# Fitting a nanobody to the helical face of a DUF3310 protein

A tyrosine surrounded by charged side chains marks this site on the DUF3310 domain-containing protein from Jeotgalibaca porci. Its ring offers a surface to rest against, and its hydroxyl offers a hydrogen bond.

Target sequence: MALVENDMINQPLHYVGEQGLEVEVVLQNFIPRYEDPYVGHRIASAIEYLLRSPLKNGQQDIEKARKNLDQALVYMEAIE

Starting nanobody: DVQLVESGGGLVQPGGSLRLSCAYSGSISSIEDIDWYRQAPGKERELVAGISLIGPGYADSTNYADSVKGRFTISRDSAKNTVYLQMNSLKPEDTAVYYCNADVFGSFRLSDYWGQGTQVTVSS

Computed backbone of the complex, before any changes:
Amino acid sequence: MALVENDMINQPLHYVGEQGLEVEVVLQNFIPRYEDPYVGHRIASAIEYLLRSPLKNGQQDIEKARKNLDQALVYMEAIE
Amino acid sequence: DVQLVESGGGLVQPGGSLRLSCAYSGSISSIEDIDWYRQAPGKERELVAGISLIGPGYADSTNYADSVKGRFTISRDSAKNTVYLQMNSLKPEDTAVYYCNADVFGSFRLSDYWGQGTQVTVSS
């Protein structure tokens, strides 16, 4: 509950940065460069976990990002 | 959208066991992790255990808080769309509301969804 109320402080950003950049917009702009949708998905998820980690789950979110990167690499190696 | 329903909580004596269930439904292919958290009165919510749903090559895709290692086991039955938390050797400090949480990624947005929680009380 307190965490949810914090979000409505209407900080000028969705956490990505003080300049008003939103992670969703950044991902939409860069992720489509990956030809494989599964790899793109894994990379996108990893990025979001890393960026939210300071305000959310800290180290656990870094570990979730790592799991996504590991899966991307496993998949890339399998389709070589 | 993802929906989560916890069950299996209750009152148990110290040293006893309970098994919690988290049934998930909806857009389940978008779920990346299912985690159990707990919150005791007046305390912050804390991670208890987690399991990854994102790939078969991640055989050891479970994690546990130090305070529950060796006593709690998280597992998944994908045929039933359910994650379990087996809690053994329960102690009074395990008393809390236990919440299931799903991390979901779709449309370039990471979101998480929470169940309503199930109370676990460990008392003589």

That tyrosine, target Y49, met both CDR1 and CDR3 of the starting binder. Around it, binder carboxylates paired with target R42, R52, K56 and K64, while CDR3 phenylalanines covered target L27, I31 and A44. All structures and binding changes described here were computed, and none was checked by experiment. Each candidate was built from, and compared with, the best sequence so far, called the working design.

## The aromatic contacts of CDR2 and CDR3

Y58H left computed binding about the same. The binder's CDR2 tyrosine had rested against target K67 and D70, whereas histidine found no lasting partner, and binder D35 lost its hydrogen bond to target Q60. Those contacts apparently contributed little. The starting sequence remained the working design.

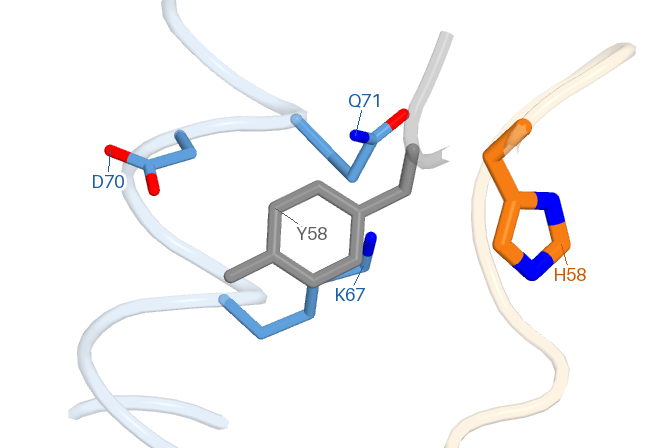
Y58H near target K67, D70 and Q71, with the old side chain gray, the new one orange and target residues blue. Each close-up shows one of several predicted models, with close polar atoms joined by dashes; the text goes by what most predictions agree on, which may be fewer bonds.

F105S was predicted to be damaging. This CDR3 phenylalanine had spread across target L27, H41, A44, S45 and E48, and with serine the model could not place the binder reliably. A small polar group probably could not cover the helical surface that the ring had buried.

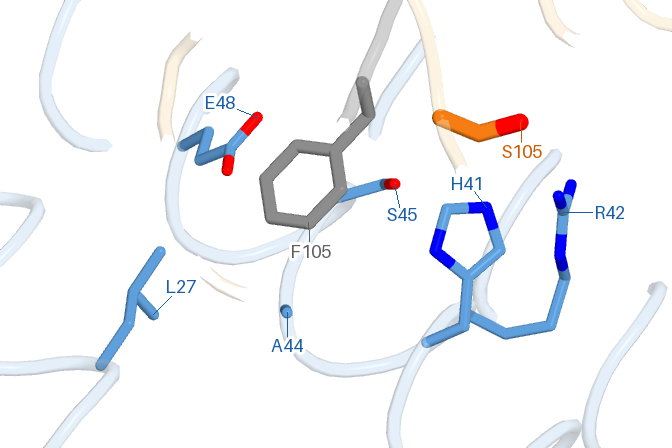
F105S beside target L27, H41, A44, S45 and E48.

E32D/F105P underperformed in silico and yielded no dependable complex. Binder E32 had formed a salt bridge with target R42 and hydrogen bonds with H41, S45, Y49 and N68. Aspartate shortens that reach, while proline at 105 removes the aromatic ring and constrains the backbone. Either could have been responsible.

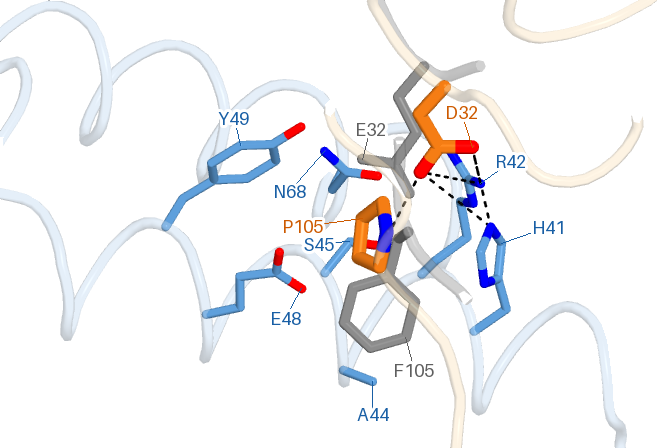
E32D/F105P with target H41, R42, A44, S45, Y49 and N68.

With D35L/G57E/F108H, computed binding went down. Binder D35 had paired with target K64 and bonded to Q60, G57 had lacked a steady contact, and F108 had covered target L27, Q28 and I31. The new arrangement was too uncertain to interpret, though losing a salt bridge and putting a more polar ring on a largely hydrophobic patch were both plausible costs.

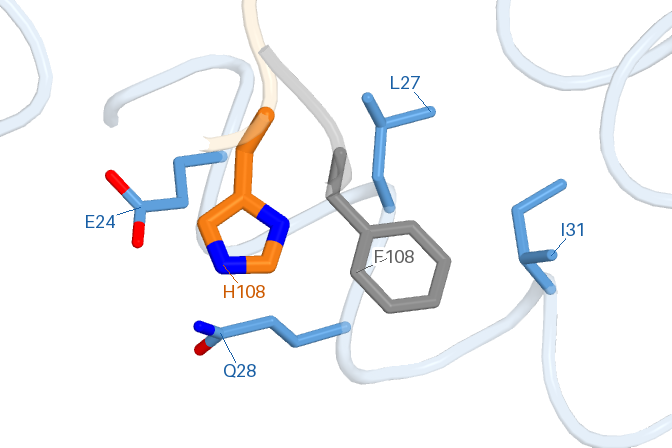
F108H facing target E24, L27, Q28 and I31.

I54W was expected to enhance affinity and entered the working design. Isoleucine in CDR2 had lain against target R42, K67 and N68. Tryptophan kept those neighbours, reached Q71 and added a backbone hydrogen bond to target Y38. Its broad ring probably suited the long arginine and lysine side chains. Binder Y58 also settled against target Y38 and Y75, although F105 lost touch with target L27 and E48.

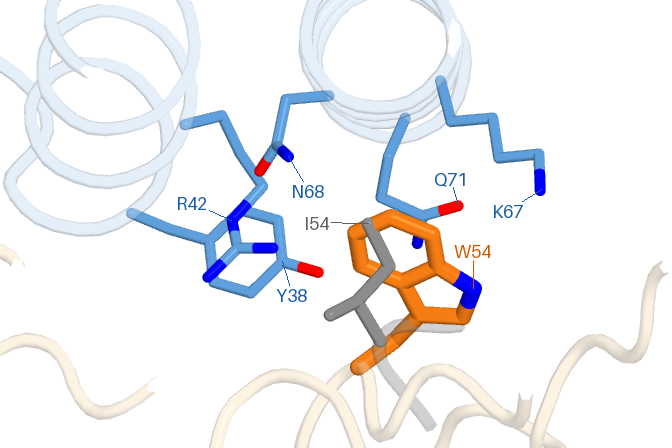
I54W among target Y38, R42, K67, N68 and Q71.

F105A made the nanobody less likely to bind, by the model. The ring had still been covering target H41, A44 and S45, and alanine gave no trustworthy binding geometry. Since alanine and serine both fell short, lost bulk seemed a better explanation than added polarity.

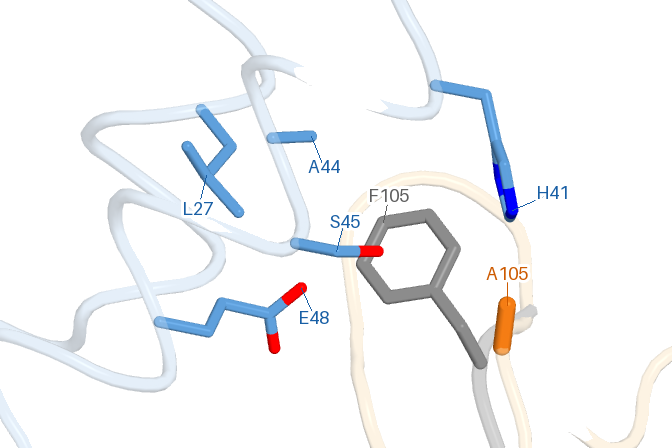
F105A beside target L27, H41, A44, S45 and E48.

## CDR3 and the neighbouring charge pairs

Y58L/L110P/D112E was expected to reduce affinity. Binder L110 had made backbone hydrogen bonds to target Y15 and E48 while leaning on E48, Y49 and R52. Proline, which has no backbone NH, lost those bonds and lay against target Y15, V23, E24 and E48 as the binder moved. Binder E112 kept the salt bridge to target K56, but L58 only grazed the surface and W54 lost its backbone bond. Proline was a reasonable suspect, though it was not tested alone.

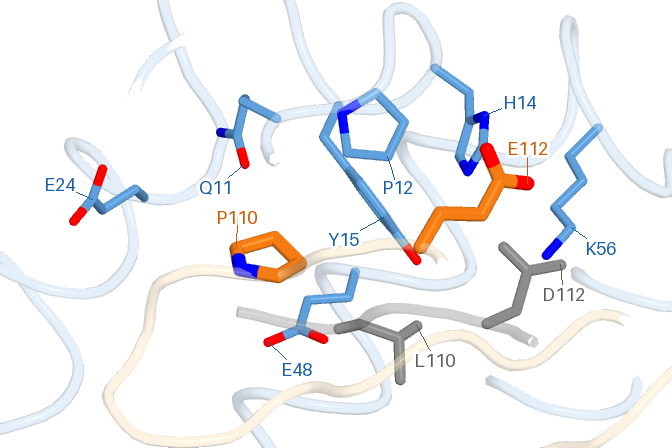
L110P/D112E with target P12, Y15, E24, E48 and K56.

F108W/S111I outperformed the working design in silico, and both replacements were carried forward. Binder W108 retained the contacts with target L27, Q28 and I31 and extended to E24. Position 111 only brushed target Y15, before and after. Elsewhere, binder D103 gained a hydrogen bond to target Y49, and Y58 left target Y38. The contacts pointed to the larger ring as the source of the gain, without separating the two replacements.

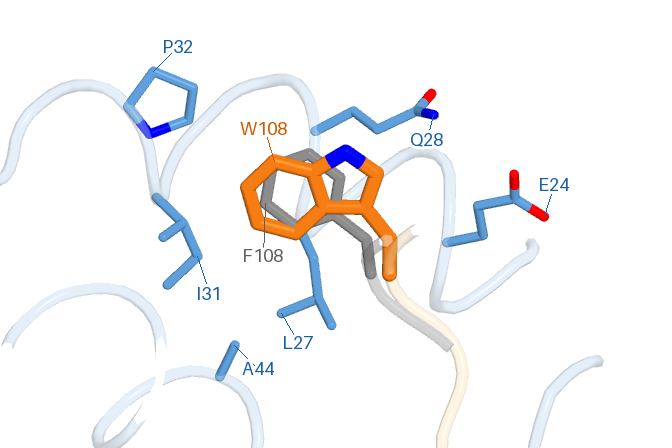
F108W against target E24, L27, Q28 and I31.

For E32Y/W54R/N101F, computed binding fell sharply. Binder Y32 lay against target Y38, H41 and R42 but lacked glutamate's hydrogen bonds and salt bridge. R54 kept only the backbone bond to target Y38, and position 101 remained marginal. The binder shifted, with its D33 and D35 leaving target K64 for R42 and K67, respectively. Removing an acid and adding a base probably suited this positively charged region poorly.

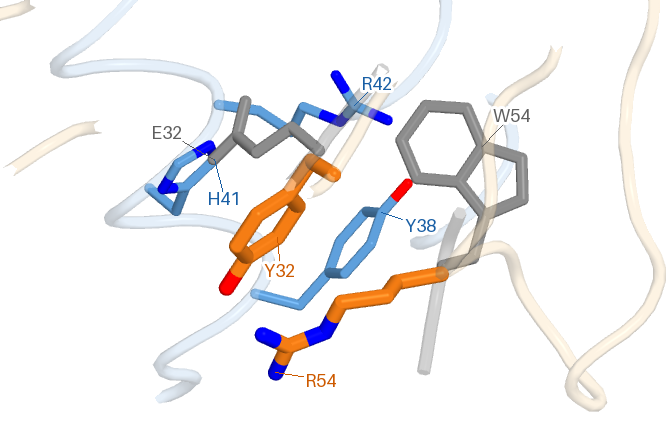
E32Y/W54R near target Y38, H41 and R42, with the old binder laid onto the new pose.

D33S/D35E/L110M was predicted to be advantageous and became the working design. By then, both binder aspartates had been paired with target K64. S33 substituted a hydrogen bond to that lysine and gave up one to target Y49, while E35 maintained the salt bridge. M110 preserved the backbone bonds and added target S45 to its contacts with E48 and Y49. Binder Y37 lost its bond to target N57. Flexible methionine may have fitted more closely, or fewer acids may have eased crowding of like charges.

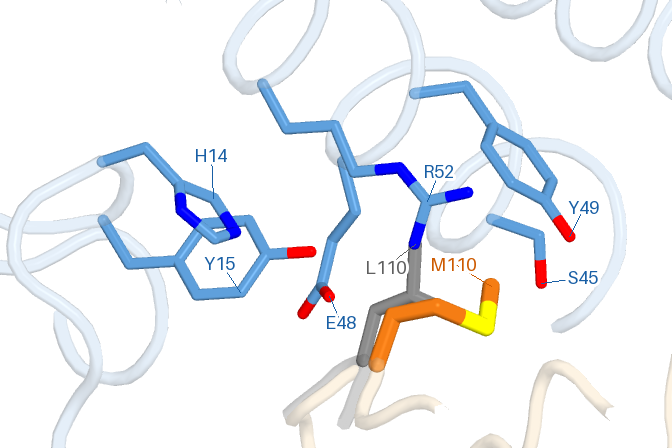
L110M beside target Y15, S45, E48, Y49 and R52.

D103R/F105Y/M110H was much less likely to bind, by the model. Binder D103 had bridged target R52 and K64. Arginine paired with target E48 instead, but brought positive charge close to R52. Binder Y105 lost the ring's contact with E48, and H110 exchanged the backbone bonds for other hydrogen bonds to target S45 and E48. As the complex rearranged, the bridge from binder E32 to target R42 broke. The charge reversal was a likely contributor.

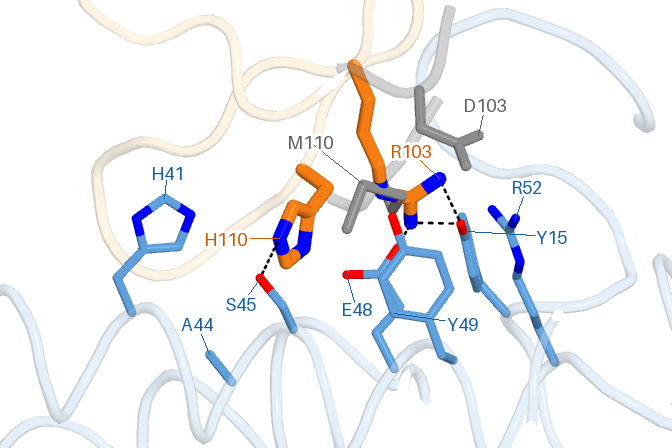
M110H and D103R with target A44, S45, E48, Y49 and R52.

## The tryptophan patches and the CDR1 glutamate

W54L/Y58W underperformed by a wide margin in silico. Binder L54 retained the backbone bond to target Y38 and the contact with Q71, but no longer covered R42, K67 or N68. Binder W58 spread beyond target Y75 to V74 and A78, while S33 and Y37 lost their hydrogen bonds. Extra coverage at the rim apparently could not make up for the losses nearer the centre.

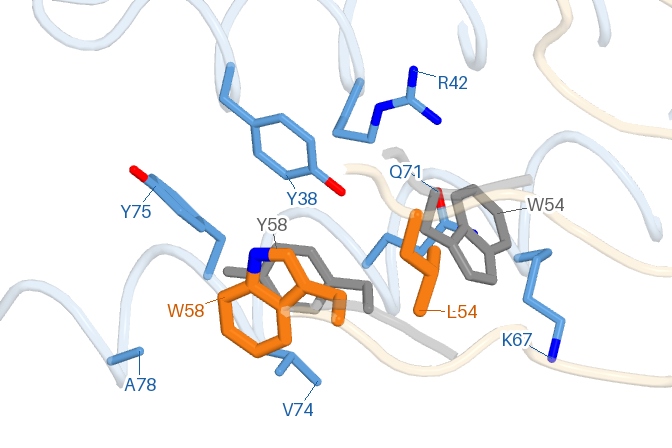
W54L/Y58W with target Y38, R42, K67, Q71, V74, Y75 and A78.

E32N/W108V/M110Q was expected to reduce affinity greatly. Binder N32 hydrogen-bonded to target H41, R42 and S45 but had no charge for a salt bridge. In the shifted complex, V108 left the patch around target L27 and I31, and Q110 lost the backbone bonds and scarcely reached the target. With CDR1 and CDR3 both disturbed, no single replacement could be blamed.

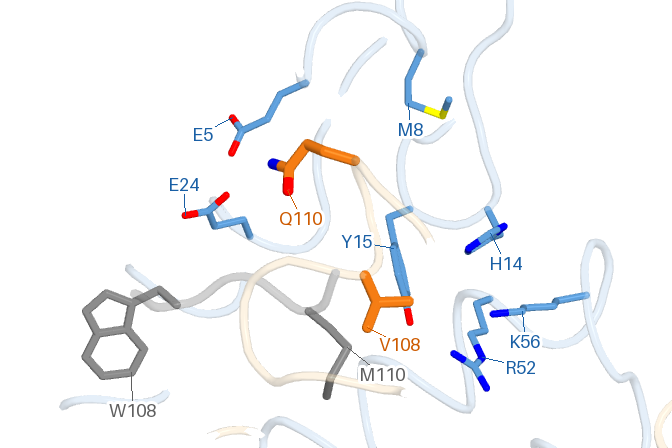
M110Q and W108V near target H14, Y15, E24 and R52, with the old binder laid onto the new pose.

E32D/W108Y/M110L was predicted to be severely damaging. Binder D32 kept the hydrogen bonds and salt bridge, losing only its packing against target H41. Y108 traded target E24 for P32, and L110 gave up target S45. These modest differences did not readily explain so large a drop.

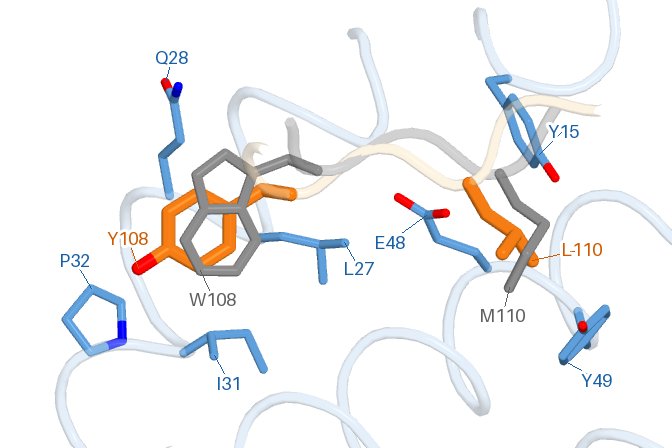
W108Y/M110L with target Y15, L27, Q28, I31, P32, E48 and Y49.

E32G alone sent computed binding steeply down, and no convincing complex emerged. Glycine removed the side chain that had linked target H41, R42 and S45, and may also have loosened CDR1. This candidate isolated the importance of binder position 32, which the combined replacements had only suggested.

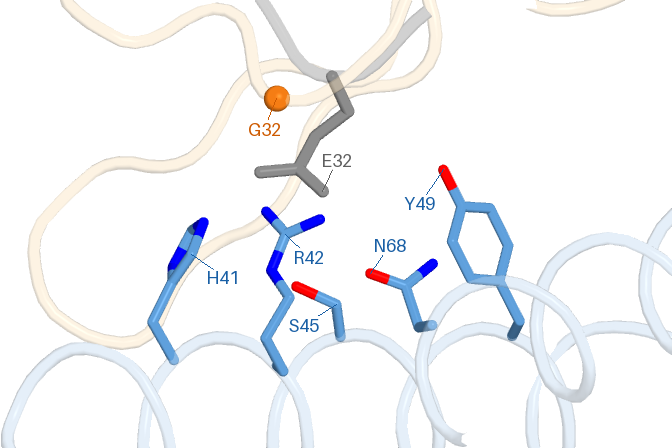
E32G beside target H41, R42, S45, Y49 and N68.

W54E/W108Y left the nanobody far less likely to bind, by the model, which could not settle on an orientation. Binder W54 had covered target R42, K67, N68 and Q71, and W108 the patch around target L27. Glutamate might seem a match for arginine and lysine, but the outcome was consistent with a need for broad aromatic coverage at one or both positions.

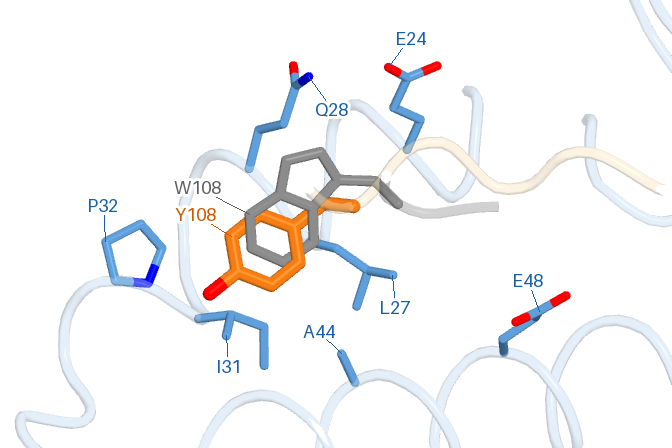
W108Y facing target E24, L27, Q28, I31 and P32.

## Around target K64 and K67

S33G/S52Y/S107D was predicted to be tolerated, with no clear change, so the working design stayed as it was. Glycine lost the hydrogen bond from binder S33 to target K64. Binder Y52 lay along target K64 and K67, where serine had hardly reached K67, and position 107 still only skimmed target E24. The new packing may have offset the missing bond.

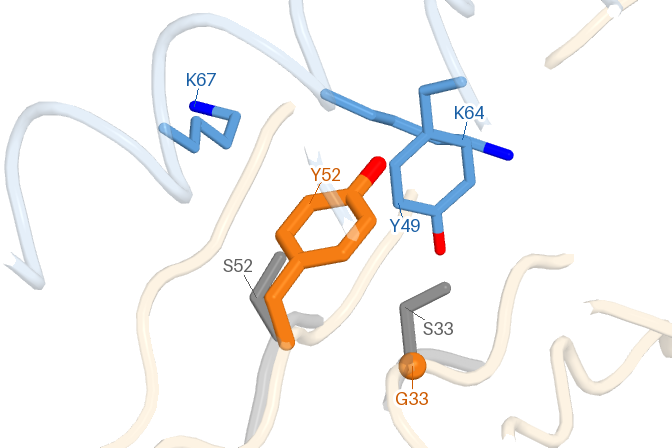
S52Y and S33G near target Y49, K64 and K67.

S33G/S52T fell far below the working design in silico. Neither new residue held a target contact. Binder D103 stopped packing against target Y49 and M110 lost its backbone bond to target Y15, although D112 gained a bridge to target R52. Threonine perhaps lacked the reach to compensate for G33 as tyrosine might have, but the two candidates also differed at position 107.

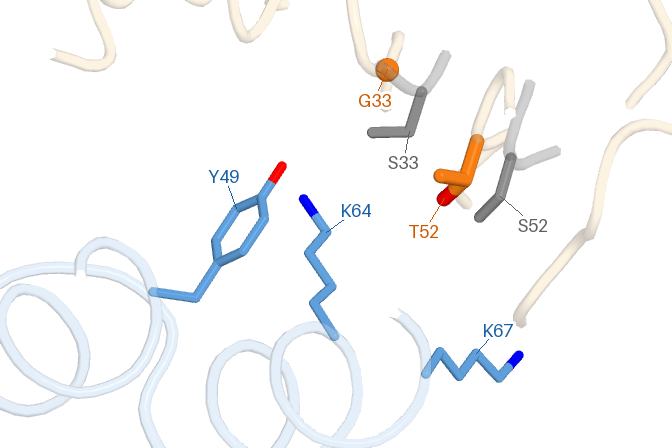
S33G/S52T near target Y49, K64 and K67.

## The interface as a whole

The best design carried D33S/D35E/I54W/F108W/L110M/S111I. Its predicted binding was far better than that of the starting nanobody, with moderate confidence in the modelled interface.

Final sequence: DVQLVESGGGLVQPGGSLRLSCAYSGSISSIESIEWYRQAPGKERELVAGISLWGPGYADSTNYADSVKGRFTISRDSAKNTVYLQMNSLKPEDTAVYYCNADVFGSWRMIDYWGQGTQVTVSS

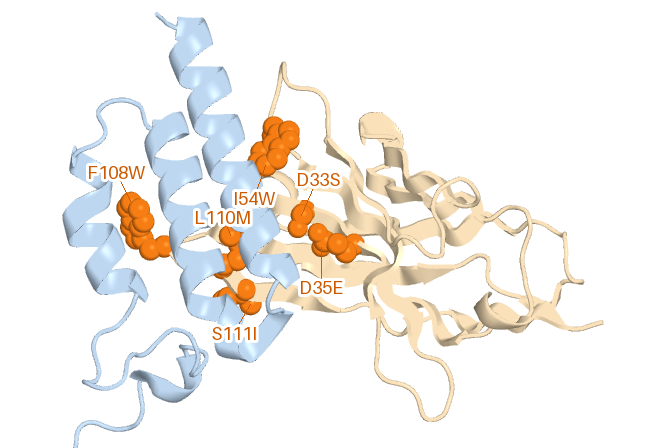
The whole final complex, with the target pale blue, the binder pale orange and side chains that differ from the start as orange spheres.

The predictions favored a binder that met this target's basic residues with acids: E32 at target R42, E35 at K64, D103 between R52 and K64, and D112 at K56. Of these, the glutamate at 32, which also bonded to target H41 and S45, had the most direct support.

They also favored large aromatic side chains: W54 across target R42, K67, N68 and Q71, F105 over H41 and A44, and W108 on the patch around L27 and I31. At binder position 110, methionine covered target S45, E48 and Y49 while preserving backbone bonds to Y15 and E48. Single replacements supported W54 and F105, whereas S33, E35, W108, M110 and I111 arrived only in combinations.

The clearest things to avoid, by the model, were shrinking F105 and stripping the side chain from E32. Combined replacements also argued against exchanging either interface tryptophan for a smaller or charged residue, reversing the charge at 103, or putting proline or a polar residue at 110. Added contacts at the rim did not rescue a candidate that had given up central packing.